# A nanobody interface on a Bacteroidota DUF2147 protein

## The starting interface

The starting design was a 121-residue nanobody (VHH) modelled against a DUF2147 domain-containing protein from Bacteroidota.

Target sequence: MKTRKRLWMRLCLSALLLIAGSFYVHAQDLAGIWLTKDGISKIEIYKAKDGLYYGKLIWTKDQSADAKKFHGELILTGLNKESDKEYQGKAHDPEQDKTYSCTIKVKDINHLDLRGYIGISIIGRTERWIRVSR

Starting nanobody: QVQLVETGGGSVQAGDSLTLSCAASERISDDNDIGWYRQVPGKEREPVAALQLGDGSTNYADSVEGRFTISRDNAKNTMYLRMSSLKPEDTAVYYCAATGAGRFGFPYEYWGQGTQVTVSS

All structures and binding effects described here were computed, not measured in a laboratory. Numbering is sequential along each chain, with no antibody scheme. Mutations are always in the binder, and target residues are labelled as such.

In CDR1, the binder's D31, N32 and D33 met the basic target residues K37, R115 and R125. Its Y37, P47 and A50 covered target I122. In CDR3, R103 paired with target D62, D66 and E95, while F104 and F106 lay on largely hydrophobic patches.

## CDR1 and the CDR3 loop

Step 1 was D31E+N32D+A98S+E109Q. Originally, D31 had salt bridges to target K37 and R125, N32 hydrogen-bonded to target R125, A98 grazed target I118 and I123, and E109 touched target K98 and I118. Predicted binding rose, and all four mutations were kept. D32 now formed the salt bridge to target R125, while E31 retained target K37 and reached target E127. Q109 gave up a salt bridge but added target I123. Better charge pairing in CDR1 may have helped, although no mutation was isolated.

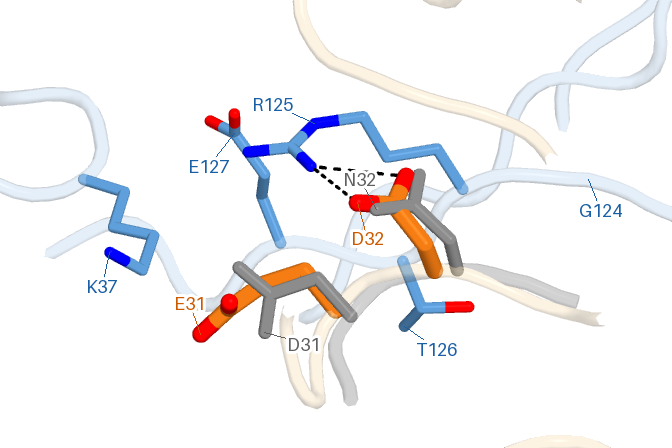
Close-up of D31E+N32D with target K37, R125 and T126, showing old side chains in gray, new ones in orange and target residues in blue. In every panel, a dashed line is a polar contact in that particular model; a bond that most other predictions lack is treated as absent in the text.

Step 2, F106M, replaced a ring resting on target I75 and D93. Predicted affinity roughly equalled that of the best design so far, and the mutation was not kept. Methionine preserved both contacts and added target W129, suggesting that aromaticity was dispensable here.

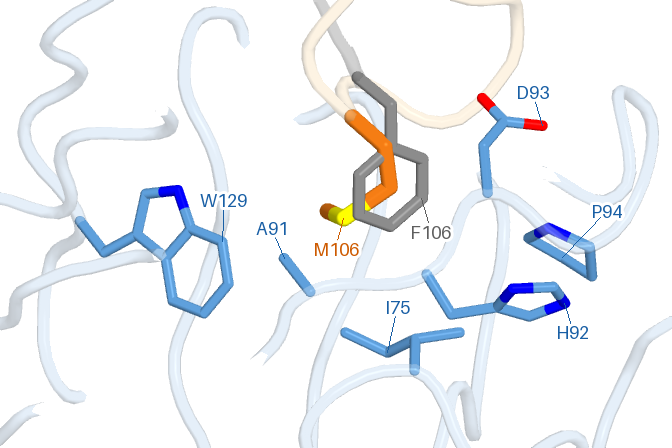
Close-up of F106M with target I75, D93 and W129.

Step 3 combined the same mutation with one at a glycine lacking steady contacts, giving G102R+F106M. The predicted outcome was a gain of affinity, and both were carried forward. R102 lay against target Q96, and M106 against target I75, H92 and D93. Since F106M alone was neutral, the arginine probably made the difference, perhaps helped by the acidic target residues nearby.

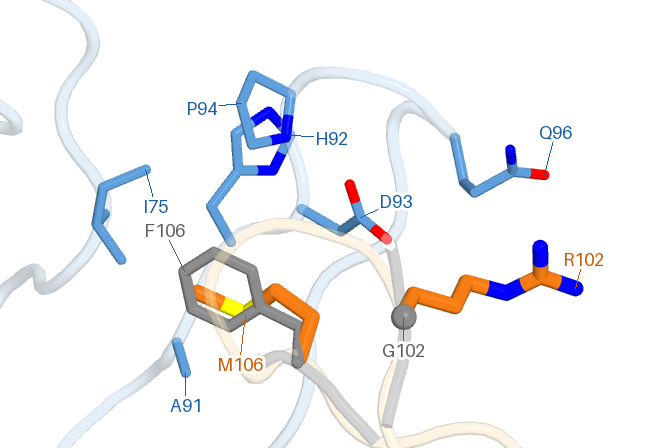
Close-up of G102R+F106M with target I75, H92, D93 and Q96.

Step 4 was I34V+G35F+A101K+R103M. I34 and G35 had skimmed target I123, A101 had touched target R125, and R103 had paired with target D66 and E95. The modelled interaction suffered, so the step 3 design stood. K101 bridged to target D93 and E95, but the pose shifted, M103 could form no salt bridges, and E31 lost its backbone hydrogen bond to target T126. The new charge pairs apparently did not offset these losses.

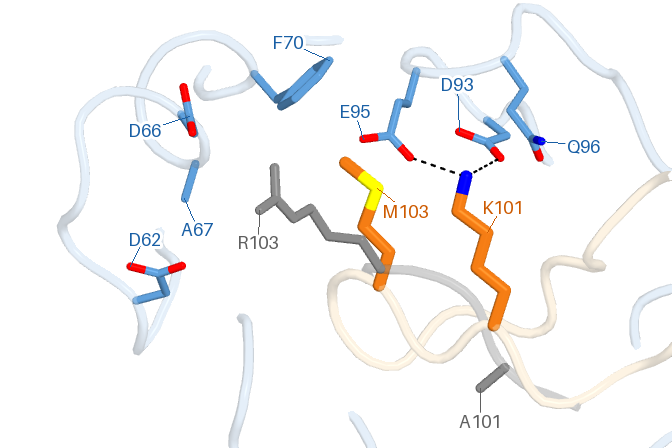
Close-up of A101K+R103M with target D66, F70, D93 and E95.

## Around target R115 and R125

Step 5 was D33E+G105E. D33 had a salt bridge to target R115 and hydrogen bonds to the backbone of target G124; G105 lay at the fringe of target I40, R125 and E127. Predicted binding fell sharply, and no reliable pose emerged. A longer acid at 33 may have disturbed the geometry, or E105 may have been repelled by target E127.

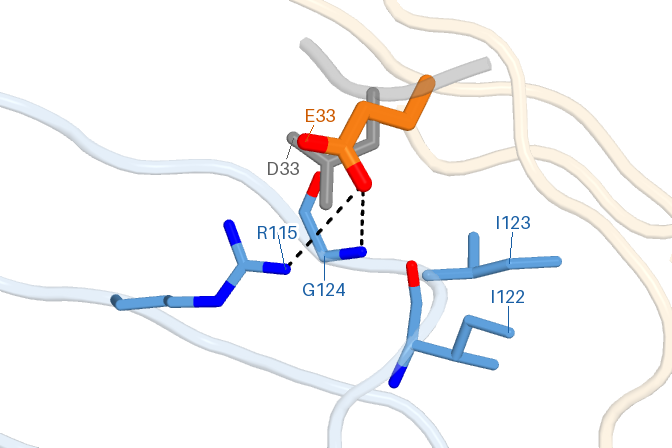
Close-up of D33E with target R115, I123 and G124.

Step 6, D32E+G35F+R102S+G105S, altered the partners of target R125 (D32) and Q96 (R102), along with two glycines in marginal contact. Computed affinity trailed far behind the best design so far. In a shifted pose, S105 hydrogen-bonded to target E127, but E32 scarcely reached target R125 and S102 made only faint contacts. G35F had also accompanied the shift in step 4, so its bulk was one possible cause.

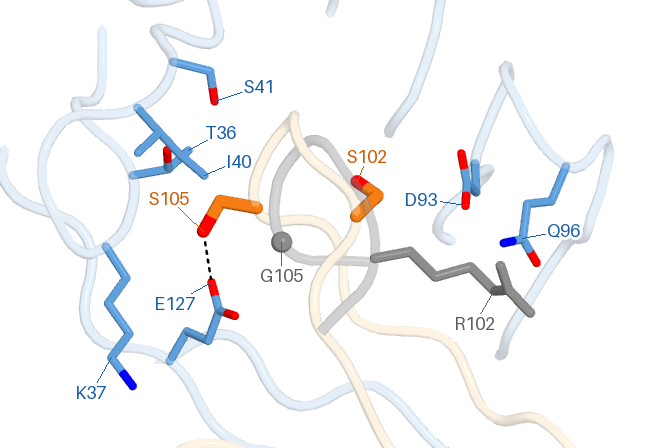
Close-up of R102S+G105S with target T36, I40, Q96 and E127.

Step 7, Q52D, changed a CDR2 residue lying against target R115. The prediction was a large loss of affinity. Although an acid might seem suited to an arginine, D52 made no lasting contact, and E31 also lost contact with target R125 and E127. Aspartate was probably too short to take over the glutamine's role.

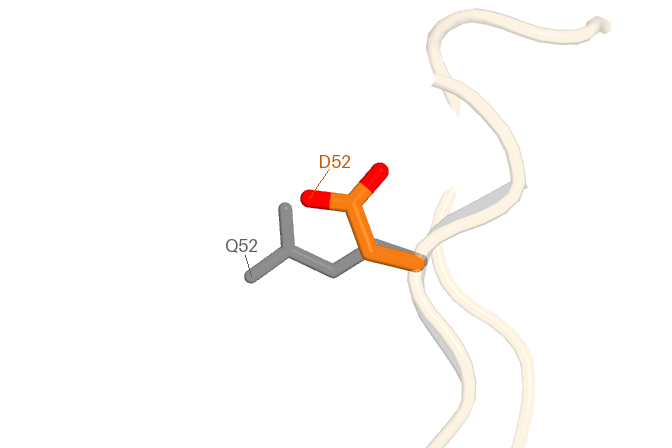
Close-up of Q52D, with the earlier binder superimposed on the new pose.

Step 8 was D32K+I34Y+A101T+F104L. D32 and A101 had contacted target R125, I34 had brushed target I123, and F104 had covered target L57, T60, F70 and P94. The modelled interaction suffered severely, with no dependable placement of the binder. Lysine facing an arginine was a plausible cause, though the other mutations could have contributed.

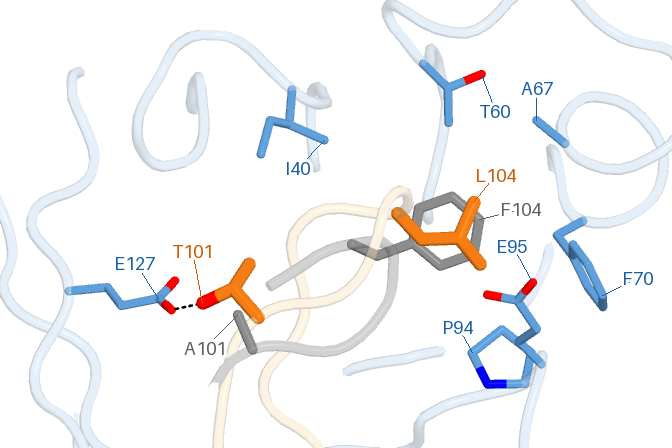
Close-up of A101T+F104L with target T60, F70, P94 and E127.

Step 9, D32W+A101S, again replaced two neighbours of target R125. Predicted binding dropped steeply. The binder moved, W32 held that arginine only through a backbone hydrogen bond, and E31 let go of target K37 and T126. Exchanging a small acid for a large neutral ring probably unsettled CDR1.

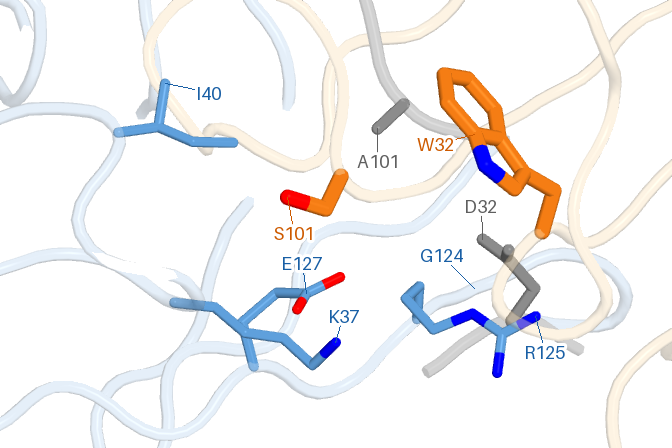
Close-up of D32W+A101S with target K37, R125 and E127.

Step 10, D32S, changed only the aspartate paired with target R125. Predicted affinity fell well short of the best design so far. Serine still hydrogen-bonded to the arginine, and no other contacts changed. This pointed to the charge at 32 as important, while step 6 hinted that side-chain length mattered too.

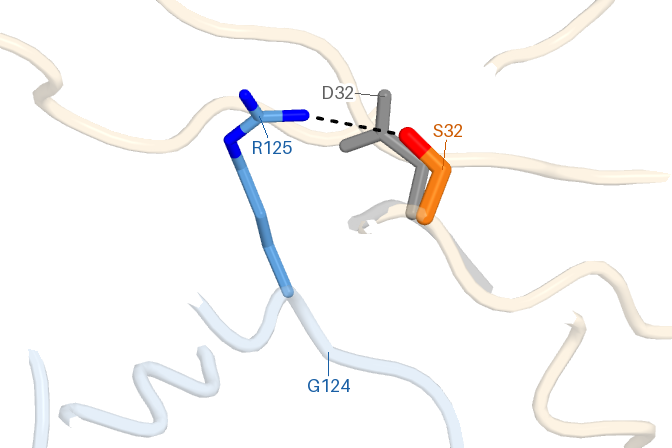
Close-up of D32S with target G124 and R125.

## The tip and flanks of CDR3

Step 11 was G100K+F104D. G100 had grazed target R125, and F104 had occupied the patch around target L57 and F70. A large loss of affinity was predicted. K100 gained nothing, D104 sat near the like-charged target D93, and R103 lost its bridge to target D66. Replacing hydrophobic packing with repulsion was the likeliest explanation.

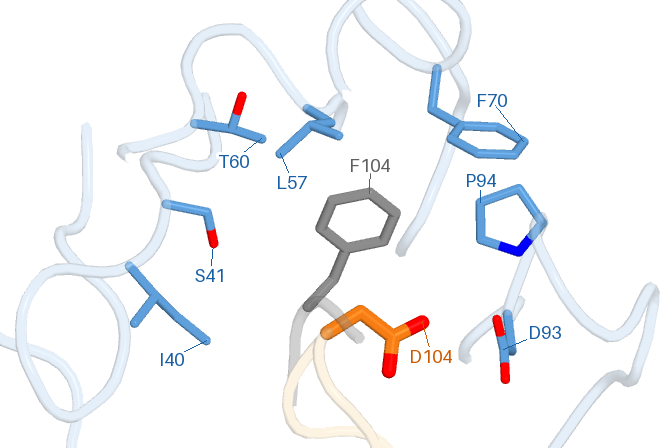
Close-up of F104D with target L57, T60, F70 and D93.

Step 12, Q109M, changed a residue resting on target I123. The modelled interaction was essentially unaffected, and Q109 was retained. Methionine touched both target I118 and I123, so this site seemed to tolerate a flexible hydrophobic chain without rewarding it.

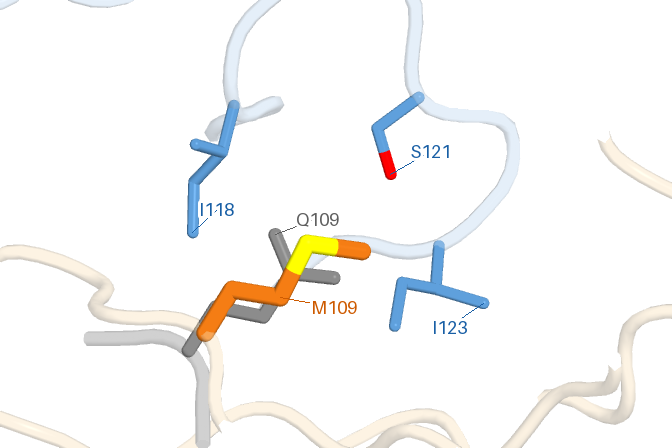
Close-up of Q109M with target I118 and I123.

Step 13 was E31D+T99D. E31 had spanned target K37 and R125 to E127, while T99 had touched target I123 and hydrogen-bonded to the backbone of target G124. Predicted binding declined sharply. The pose changed, D99 moved toward target R125, D31 was left almost without contact, and D33 lost target R115 and G124. Because aspartate at 31 had been well engaged in the starting design, the new charge at 99 was the stronger suspect.

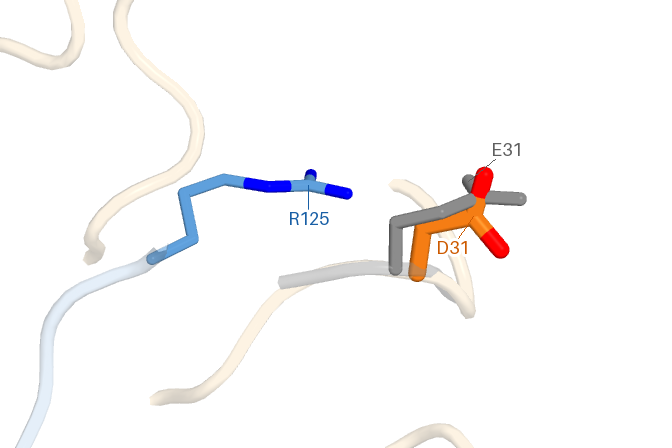
Close-up of E31D with target R125, with the earlier binder superimposed on the new pose.

Step 14 was E31T+R102E+R103E+P107F. Besides E31, it replaced the arginines facing target Q96, D66 and E95, and a proline on target Y100 and I118. Computed affinity lagged far behind the best design so far. F107 touched more of the target, but E102 made no stable contact and E103 lay close to target E95. Reversing two charges beside an acidic surface probably contributed heavily.

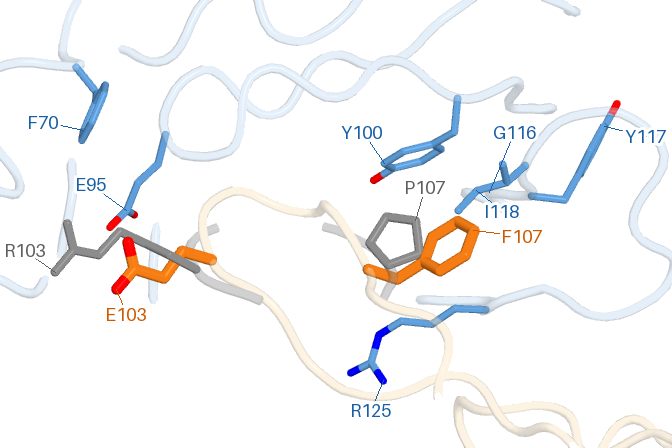
Close-up of R103E+P107F with target E95, Y100, I118 and R125.

Step 15, P107F+Q109I, changed the same proline and the glutamine on target I123. The prediction was again a large loss of affinity. F107 spread onto target G116, Y117 and R125, and R102 gained salt bridges to target D93 and E95, while A101 lost target R125 and I109 moved to target I118. These contacts did not readily explain the result; proline's rigidity may have supported the loop.

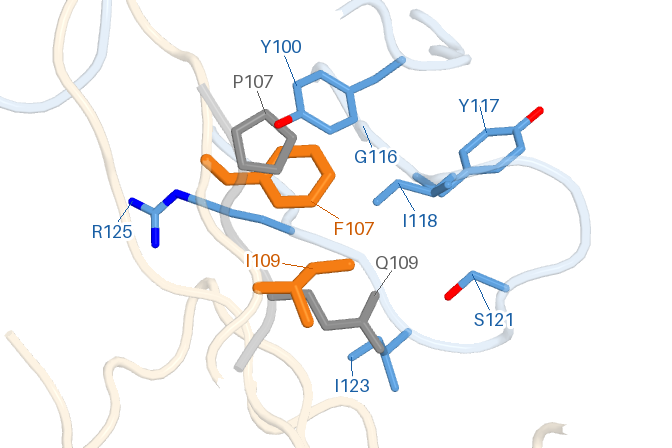
Close-up of P107F+Q109I with target Y100, Y117, I118 and I123.

## The target's isoleucine-rich loop and K37

Step 16 was E31V+A50I+T99S+Q109D. E31 had contacted target K37 and T126, A50 target I122, and both T99 and Q109 target I123. The modelled interaction suffered greatly, and the binder found no convincing position. Loss of the acid at 31, crowding at 50 or a charge beside the isoleucines could each have been responsible.

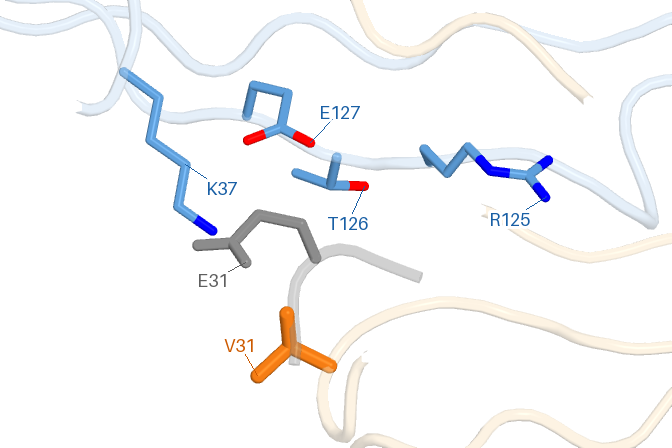
Close-up of E31V with target K37, R125, T126 and E127.

Step 17, Y108K, replaced a tyrosine that only skimmed target I118. Predicted binding rose, and the mutation was kept. Lysine made the same faint contact and nothing else changed, so the contacts offered no explanation. A longer-range electrostatic effect was possible.

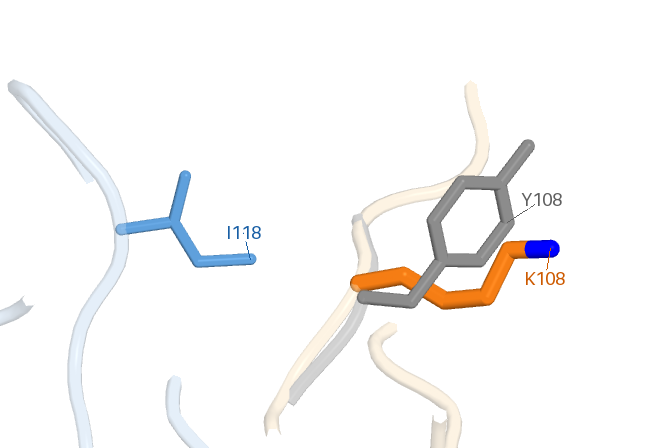
Close-up of Y108K with target I118.

Step 18 was E31L+A50L+R103H+K108R. E31 had paired with target K37, R103 with target D66 and E95, A50 had rested on target I122, and K108 had brushed target I118. Predicted affinity fell far below that of the best design so far, and no trustworthy pose was obtained. Removing charged partners from both loops was a likely cause, and position 50 may again have been overfilled.

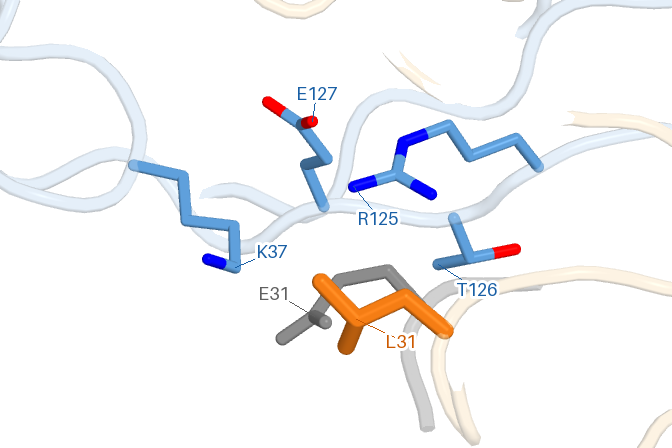
Close-up of E31L with target K37, R125, T126 and E127.

## The complete interface

The best design overall came from step 17 and carried D31E+N32D+A98S+G102R+F106M+Y108K+E109Q. Its interface was modelled with confidence, and its predicted binding was far better than that of the starting design.

Final nanobody: QVQLVETGGGSVQAGDSLTLSCAASERISDEDDIGWYRQVPGKEREPVAALQLGDGSTNYADSVEGRFTISRDNAKNTMYLRMSSLKPEDTAVYYCASTGARRFGMPKQYWGQGTQVTVSS

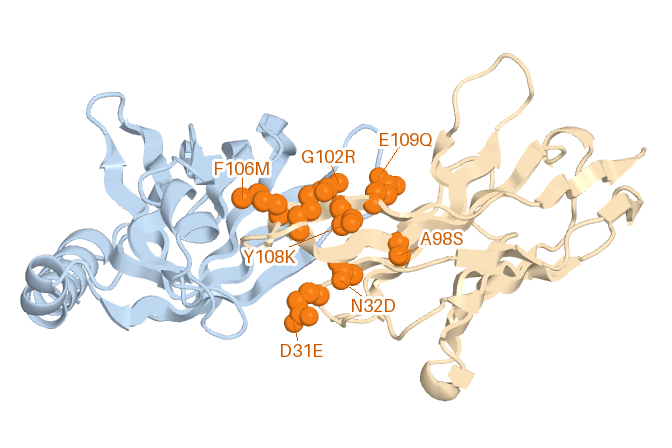
The whole final complex, with the target in pale blue, the binder in pale orange and side chains that differ from the start as orange spheres.

The predictions favored a binder with two oppositely charged regions. In CDR1, E31, D32 and D33 matched target K37, R125 and R115, respectively, with backbone hydrogen bonds to target G124 and T126. In CDR3, R102 and R103 suited the surface around target D66, E95 and Q96. Single mutations gave the clearest support for aspartate at 32, glutamine at 52 and, for unexplained reasons, lysine at 108.

Packing was provided by F104 on the target's L57/F70 patch, methionine or phenylalanine at 106, P107 on target Y100, and A50 and T99 against target I122 and I123. Position 109 accepted glutamine or methionine. The predictions argued against serine at 32 and aspartate at 52. Less certainly, because these mutations came in groups, they also disfavored acids at 99 and 102 to 105, hydrophobic residues at 31, and added bulk at 35, 50 or 107.